The binder, a nanobody, covers a patch of Haloprofundus thioredoxin formed by the acidic face of the last helix, the strand beside it and a few neighbouring residues. All structures and binding effects described here are computed estimates, and only experiments could confirm them.

Target sequence: MTVRLKDFYADWCGPCKTQDPILEELEADYGDVDFEKVNVDEEQDIANQYQVRSLPTLVVENDDGVVDRFVGVTQREDIEAALQEAGA

Starting binder sequence: QVQLVESGGGLVRTGGSLRLSCAASGSSVSRSLRKWYRQAPGLQREWIATIISDGKTYYASSVEGRFTGSRENEETVYLYLNNLEPEDTAVYYCEVFDYDSFVNYWGQGTQVTVSS

Computed backbone of the complex, before any changes:
């Protein structure tokens, strides 16, 4: 099972900077998870596909589809639960 | 569509305990994460716990060690609230993300009141 976390951000997004260290910590602990940063100003089609309306938005998914979606700065433990449900 | 019903709230003294229940029904319930949130008057809704499909539970730091989640089955989960404090007073909500409709569903909530 391939587990992915998409981090939708923009350079102008202040709260995204608050989310970044949480994701960096998780990435260090979950080496088998594909952490993908998606700049919404550069990847508008992907952002629209995932219905991203505000930032930051995180999406955890696996080969079966989306497992969870988070809008706004999200605590490590909530993200970790989604990663574990997805198969990490 | 998904429907959720929270129950088990009530009035309890500081140091007391309660068991909350969340019963869910609908097309995607069997594979969905179950989350508990709470909202005190005048505050934003606060995430407190996520129960994954096998029953393992992840907690916000504010409740870790005092609250315990469990899963009875695909439809029903519990949240055991122990060592309650007045600051735990809130309406407690259960939530599921339905990836078929891409929508989060919430129940009506159950009131927990912790008195001094």
């Amino acid at each position: 099972m391939t587990v992915r976390l998409k981090d939708f951000y923009a350079d102008w997004c202040g709260p995204c900077k608050t989310q970044d260290p949480i994701l960096e910590e998780l990435e260090a602990d979950y080496g088998d998870v594909d952490f993908e940063k998606v700049n919404v100003d550069e990847e508008q089609d992907i952002a629209n596909q995932y219905q991203v309306r505000s930032l930051p938005t995180l999406v955890v998914e696996n080969d079966d589809g989306v497992v969870d979606r988070f809008v706004g700065v999200t605590q490590r433990e909530d993200i970790e639960a989604a990663l574990q449900e997805a198969g990490a | 569509q998904v429907q959720l019903v929270e129950s088990g709230g009530g009035l309890v003294r500081t140091g007391g305990s309660l068991r909350l229940s969340c019963a869910a029904s609908g097309s995607s319930v069997s594979r969905s994460l179950r989350k508990w949130y709470r909202q005190a008057p005048g505050l934003q809704r606060e995430w407190i716990a996520t129960i994954i499909s096998d029953g393992k539970t992840y907690y916000a730091s504010s409740v870790e060690g005092r609250f315990t989640g469990s899963r009875e089955n695909e439809e029903t989960v519990y949240l055991y609230l122990n060592n309650l404090e007045p600051e735990d007073t809130a309406v407690y909500y259960c939530e599921v993300f339905d990836y078929d409709s891409f929508v989060n569903y919430w129940g009506q909530g159950t009131q927990v009141t912790v008195s001094s």

Residues are numbered sequentially along each chain, not by an antibody scheme. Every swap is in the binder, and each mutant is compared with the parent sequence, the best design up to that point.

## Mutant 1: L33N, D54S and Y99P

L33 in CDR1 rests against target D68, A82 and E85. D54 in CDR2 has no steady partner, and Y99 in CDR3 only grazes target V66. The mutant is expected to be a much weaker binder, and it yields no reliable binding pose. Putting a polar amide in place of a packed leucine is a plausible cause, but this mutant cannot separate the three swaps.

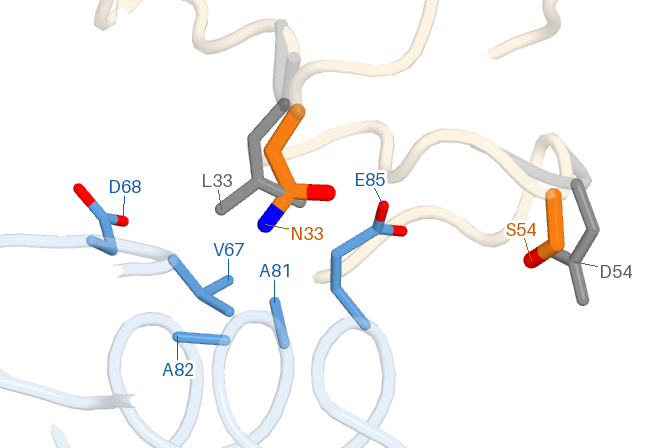
L33N and D54S are laid onto the parent's pose near target D68, A82 and E85, with old side chains gray, new ones orange and target residues blue. Each close-up shows one of several predicted models, with close polar atoms joined by dashes; a bond that most other predictions lack is treated as absent in the text.

## Mutant 2: R31D, Y58H and F97W

R31 in CDR1 brushes target E85, Y58 in CDR2 lies on target E80, A81 and Q84, and F97 in CDR3 covers target V66, D68 and R69. This combination underperforms badly in silico, and the binder cannot be placed with confidence. An added acid near an acidic surface, a smaller ring on the helix and a bulkier ring on the strand could each contribute.

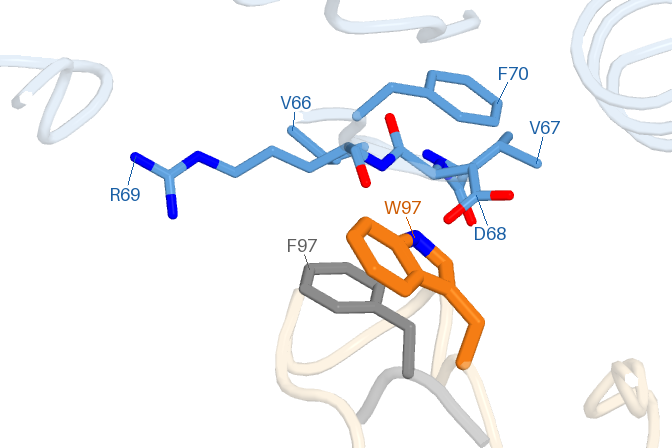
F97W is laid onto the parent's pose beside target V66, D68 and R69.

## Mutant 3: Y58F

This swap removes the hydroxyl from the ring lying on target E80, A81 and Q84. It is expected to help, and the mutant becomes the parent sequence. F58 keeps the same partners, while binder K56 gains a hydrogen bond to target Q84 and binder F102 now meets target Y50. The ring appears to do the useful work, and losing the hydroxyl may let it settle better against the helix.

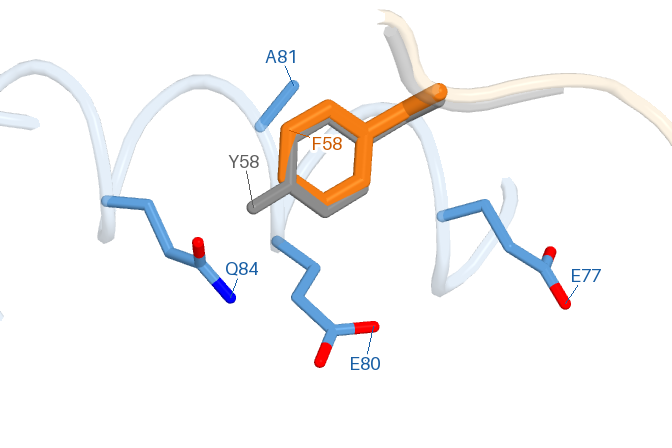
Y58F is shown with target E77, E80, A81 and Q84.

## Mutant 4: L33N

Here the leucine against target D68, A82 and E85 is replaced on its own. The mutant falls far below the parent sequence in silico, with no dependable pose. L33N is therefore enough to disrupt the modelled complex, probably because an amide pays a price for shedding water where a nonpolar side chain fits readily.

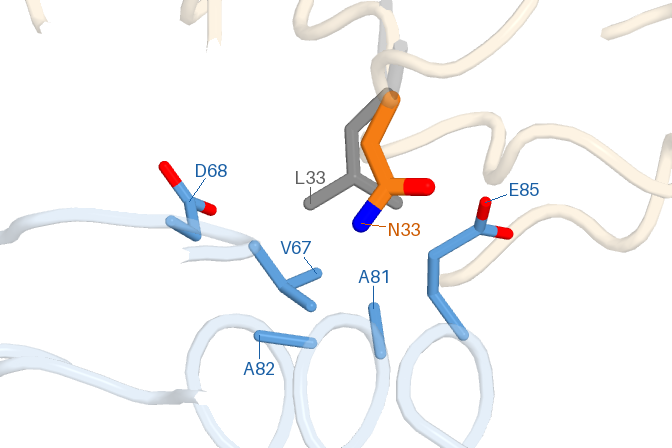
L33N is laid onto the parent's pose near target D68, A82 and E85.

## Mutant 5: K56Q

K56 in CDR2 donates a hydrogen bond to target Q84. Replacing it with glutamine is expected to hurt. Q56 finds no lasting contact, which suggests that lysine's reach matters, and perhaps also its positive charge beside an acidic helix.

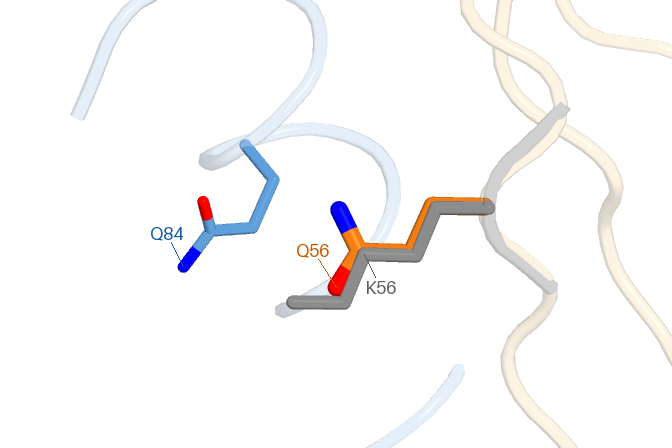
K56Q is shown with target Q84.

## Mutant 6: L33N, D54S and Y99P

The swaps of mutant 1 return, now alongside F58. In the parent sequence, L33 contacts target D68, A82 and E85, D54 has no steady partner, and Y99 sits against target V66. Much weaker binding is predicted, again without a reliable pose. Since L33N does this alone, the result says little about the other two swaps.

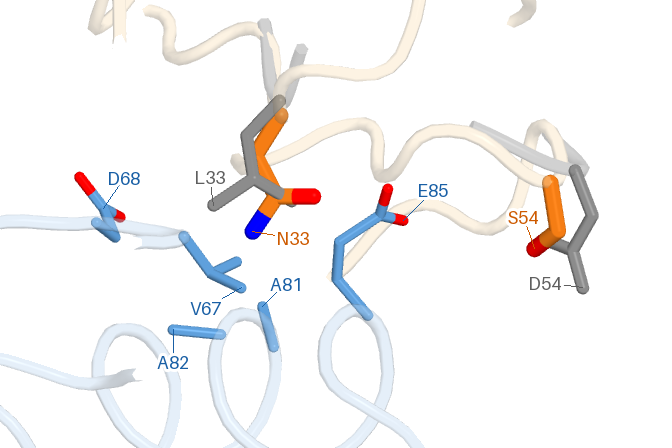
L33N and D54S are laid onto the parent's pose near target V67, D68, A82 and E85.

## Mutant 7: I52W

I52 in CDR2 nestles against target A81 and E85. Tryptophan here is expected to hurt severely. No trustworthy pose emerges, and the likely explanation is that the indole is too large for the space between the binder and the helix.

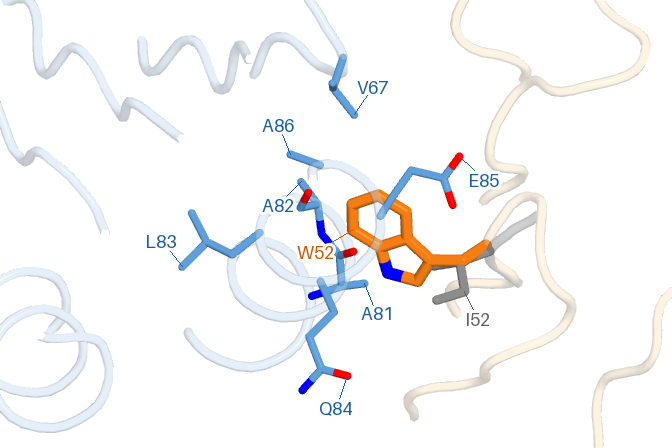
I52W is laid onto the parent's pose by target A81, Q84 and E85.

## Mutant 8: L33P, S53R and Y99P

L33 contacts target D68, A82 and E85, S53 in CDR2 hydrogen-bonds to target E85 through both side chain and backbone, and Y99 rests on target V66. The mutant outperforms the parent sequence in silico, and all three swaps are carried forward.

R53 keeps the backbone bond, lies along E85 and forms a salt bridge with it. P33 retains D68 and E85, while P99 only skims V66. Elsewhere, binder S32 bonds to the backbone of target V67, F58 reaches target E77, and N104 bonds to target R69. The new charge pair is an attractive explanation, and the prolines may stiffen their loops, but no swap is isolated. Proline, unlike asparagine, also keeps position 33 nonpolar.

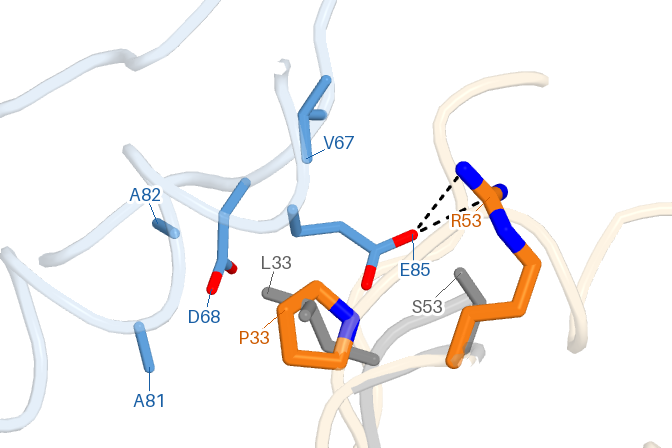
L33P and S53R are shown with target D68, A82 and E85.

## Mutant 9: F97S

F97 spreads across target V66, V67, D68 and R69. With serine in its place, the mutant is expected to be a far weaker binder. S97 hardly reaches D68, binder N104 loses its bond to target R69, and K35 no longer lies against target D78. New contacts from binder R31 to the backbone of target D64 and from I52 to target Q84 do not compensate. The ring probably supplies broad coverage of the strand that a small polar group cannot.

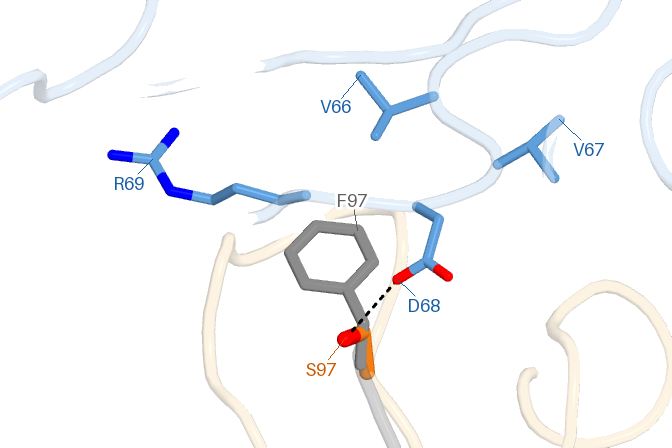
F97S is shown with target V66, V67, D68 and R69.

## Mutant 10: P33G, F58Y and F102Y

P33 touches target D68 and E85, and F58 lies along target E77, E80, A81 and Q84. F102 in CDR3 contacts target Y50, Q51, V66 and R69, with a backbone bond to R69. Together the swaps underperform by a wide margin in silico.

G33 trades its packing for a backbone bond to E85, Y58 loses E77, and binder K56 lets go of Q84. Y102 keeps its contacts and adds a bond to the backbone of target Y50. Lost packing may outweigh the new bonds. F58Y reverses a favorable swap, but its share here is unknown.

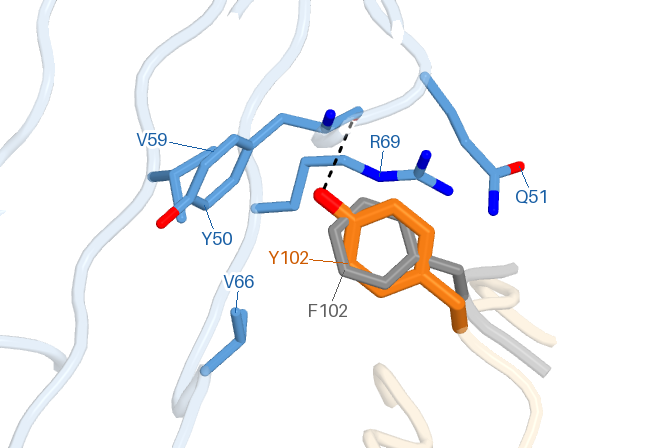
F102Y is shown with target Y50, Q51, V66 and R69.

## Mutant 11: T50N

Binder T50 in CDR2 hydrogen-bonds to target D78 and touches target A81. The swap is expected to hurt greatly. N50 keeps both contacts and even adds a bond to the D78 backbone, although binder N104 loses its bond to target R69. The contacts do not readily explain so large a drop. Threonine's compact, branched shape may simply fit this spot better.

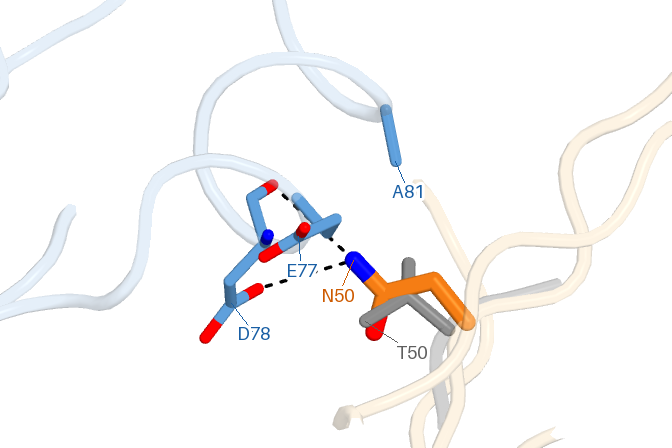
T50N is shown with target E77, D78 and A81.

## Mutant 12: R31E, P99N and F102Y

R31 lightly touches target V67 and E85, P99 grazes target V66, and F102 contacts target Y50, Q51, V66 and R69. In silico, the mutant heavily underperforms the parent sequence. E31 stays at the fringe of E85, N99 settles on V66, and Y102 keeps its packing but lacks the backbone bond to R69. Charge reversal near E85 and a looser CDR3 are both plausible costs, though neither is tested alone.

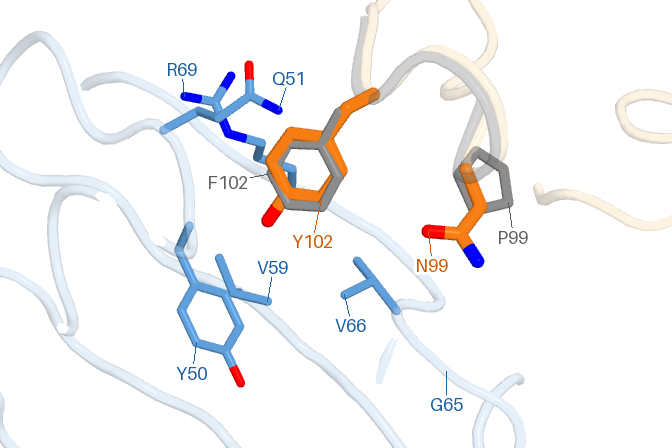
F102Y and P99N are shown with target Y50, Q51, V66 and R69.

## Mutant 13: R31Y, K35H and I52V

K35 in CDR1 forms salt bridges with target D68 and D78. R31 skims target V67 and E85, and I52 contacts target A81 and E85. The result is expected to be a much weaker binder.

H35 hydrogen-bonds to both aspartates and touches target F70, but the salt bridges are gone. V52 keeps only A81, Y31 scarcely meets E85, and the bonds from binder S32 and K56 disappear. Histidine is mostly neutral, so lost charge pairing is a likely contributor, though the other swaps may share the cost.

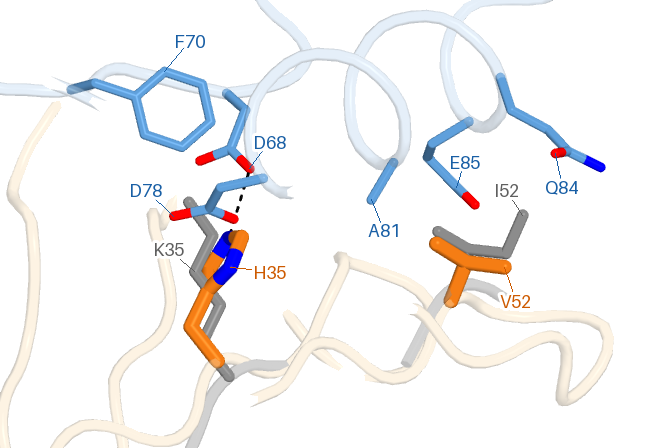
K35H and I52V are shown with target D68, F70, D78, A81 and E85.

## Mutant 14: F58K

This swap puts lysine in place of the ring on target E77, E80, A81 and Q84. A large loss of binding is predicted. K58 touches A81 and bonds to Q84, yet pairs with neither glutamate. The interface shifts, with binder Y37, W47 and S61 gaining hydrogen bonds and S32 losing its own. Even on this acidic helix, a flat ring seems to be worth more here than a positive charge.

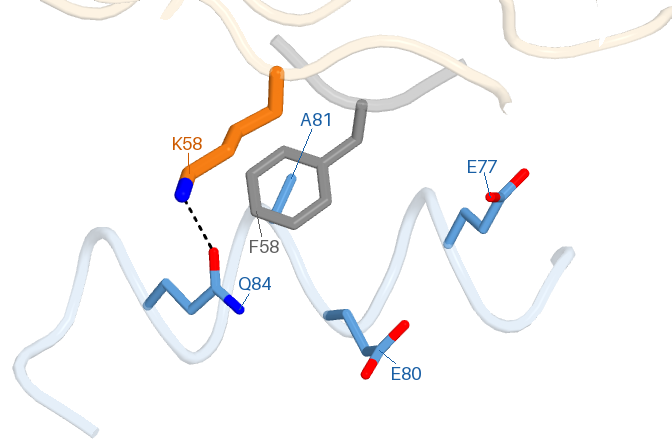
F58K is shown with target E77, E80, A81 and Q84.

## Mutant 15: K35W

K35, which bridges target D68 and D78, is the only residue changed. The mutant fares far worse than the parent sequence in silico, and no credible pose is found. Tryptophan probably crowds the site while leaving the two aspartates without their counter-charge.

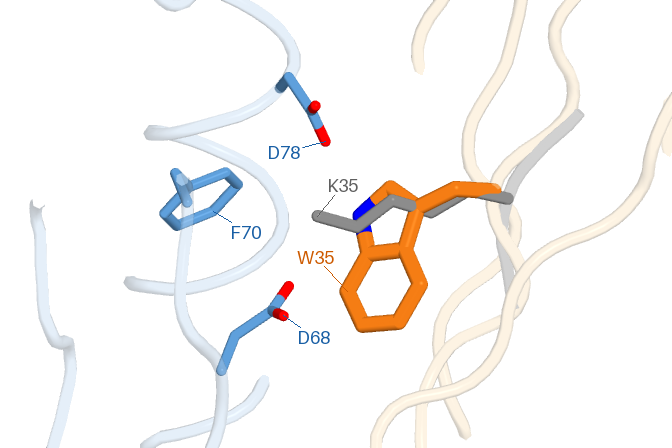
K35W is laid onto the parent's pose beside target D68, F70 and D78.

## Mutant 16: F58M

Methionine replaces the phenylalanine that spans target E77, E80, A81 and Q84. This is expected to hurt substantially. M58 holds only A81 and Q84. Binder Y37 and W47 gain hydrogen bonds, but S32 and T50 lose theirs to target V67 and D78. Being hydrophobic is apparently not enough, since methionine, like lysine, lacks the ring's broad, rigid face.

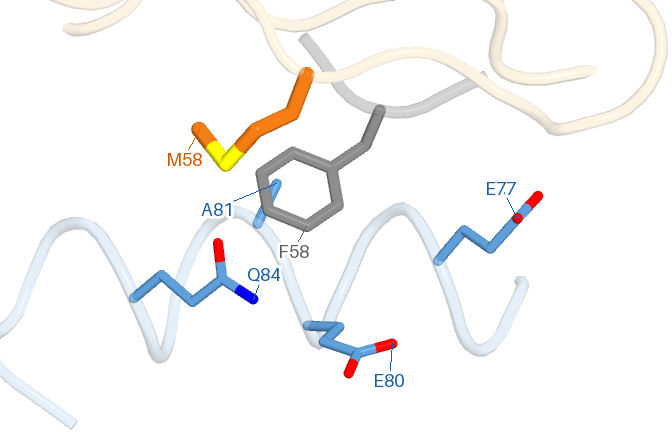
F58M is shown with target E77, E80, A81 and Q84.

## Mutant 17: T50Y

Binder T50 bonds to target D78 and rests on target A81. The tyrosine mutant is expected to be a far weaker binder. The new side chain leaves D78, bonds to target D68 and contacts target A81 and A82. Binder K35 loses its salt bridge to D78, and binder E95 ends up near the like-charged D68. The ring seems to disturb the charge network, and together with T50N this suggests little tolerance for anything larger than threonine.

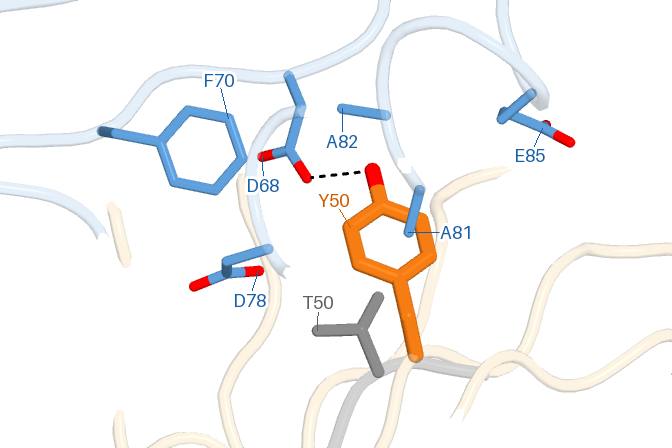
T50Y is shown with target D68, D78, A81 and A82.

## Mutant 18: K56S

Serine replaces the lysine that bonds to target Q84. The mutant underperforms in silico. S56 has no steady partner, and binder F58 loses touch with target E77. As with glutamine, a shorter, neutral side chain appears unable to maintain the link to the helix.

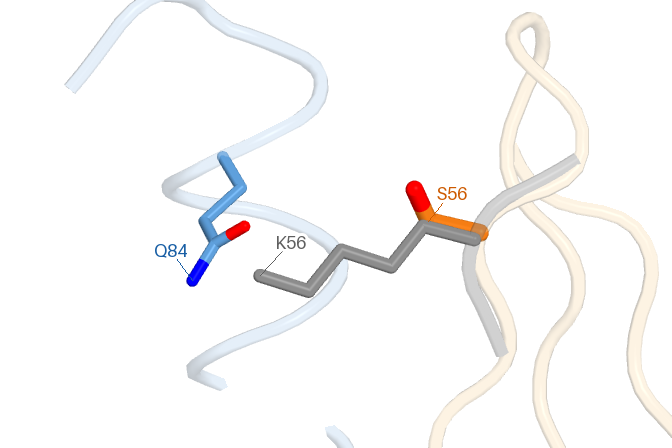
K56S is shown with target Q84.

## Mutant 19: N104D

N104 in CDR3 hydrogen-bonds to the side chain and backbone of target R69. The aspartate mutant is expected to be a stronger binder, and the swap is kept. D104 forms a salt bridge with R69, while binder I52 extends to target Q84 and P99 sits more firmly on target V66. Aspartate has nearly the shape of asparagine, so it likely adds charge attraction without needing more room.

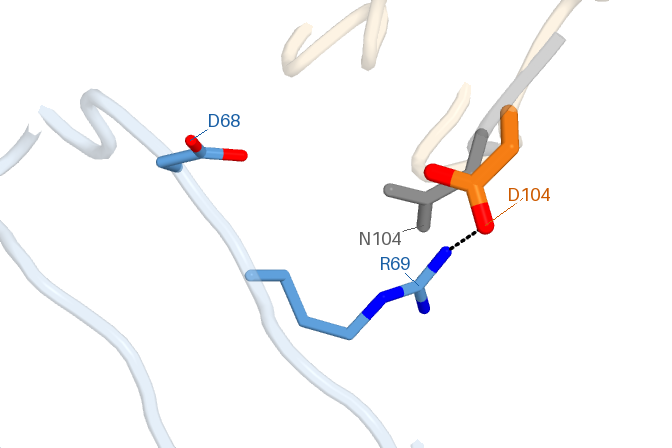
N104D is shown with target D68 and R69.

## The final design

Mutant 19 is the best design overall. It carries L33P, S53R, Y58F, Y99P and N104D, far outperforms the starting binder in silico, and has a confidently predicted interface.

Final binder sequence: QVQLVESGGGLVRTGGSLRLSCAASGSSVSRSPRKWYRQAPGLQREWIATIIRDGKTFYASSVEGRFTGSRENEETVYLYLNNLEPEDTAVYYCEVFDPDSFVDYWGQGTQVTVSS

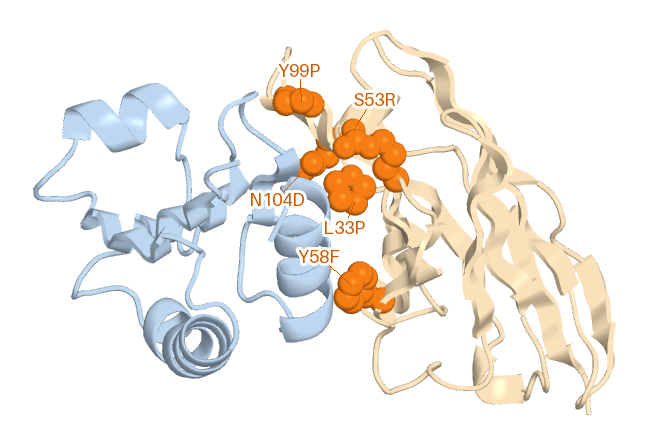
The whole final complex is shown with the target pale blue, the binder pale orange and the side chains that differ from the start as orange spheres.

## What the target wants from a binder

The predictions favor charges placed against specific partners. Binder K35 bridges target D68 and D78, K56 reaches target Q84, and D104 meets target R69. R53 pairs with target E85, although its benefit is seen only together with two prolines.

They also favor close packing with the right shapes. Phenylalanine at binder position 58 covers the target helix, and phenylalanine at 97 covers the strand. Position 50 suits a compact threonine, 52 a medium-sized isoleucine, and 33 a nonpolar proline or leucine. Binder W47, against target Q75, E77 and D78, and F102, against target Y50, Q51 and V66, also contribute to the modelled interface, but W47 is never varied and F102 never alone.

The predictions disfavor tryptophan at binder positions 35 and 52, asparagine at 33, larger side chains at 50, loss of the rings at 58 and 97, and shorter neutral residues at 56. Acids at 31 and tyrosine at 102 appear only in unfavorable combinations, so their own effects remain uncertain. An extra hydrogen bond is no guarantee of improvement, as several mutants gain one and are still predicted to bind much more weakly.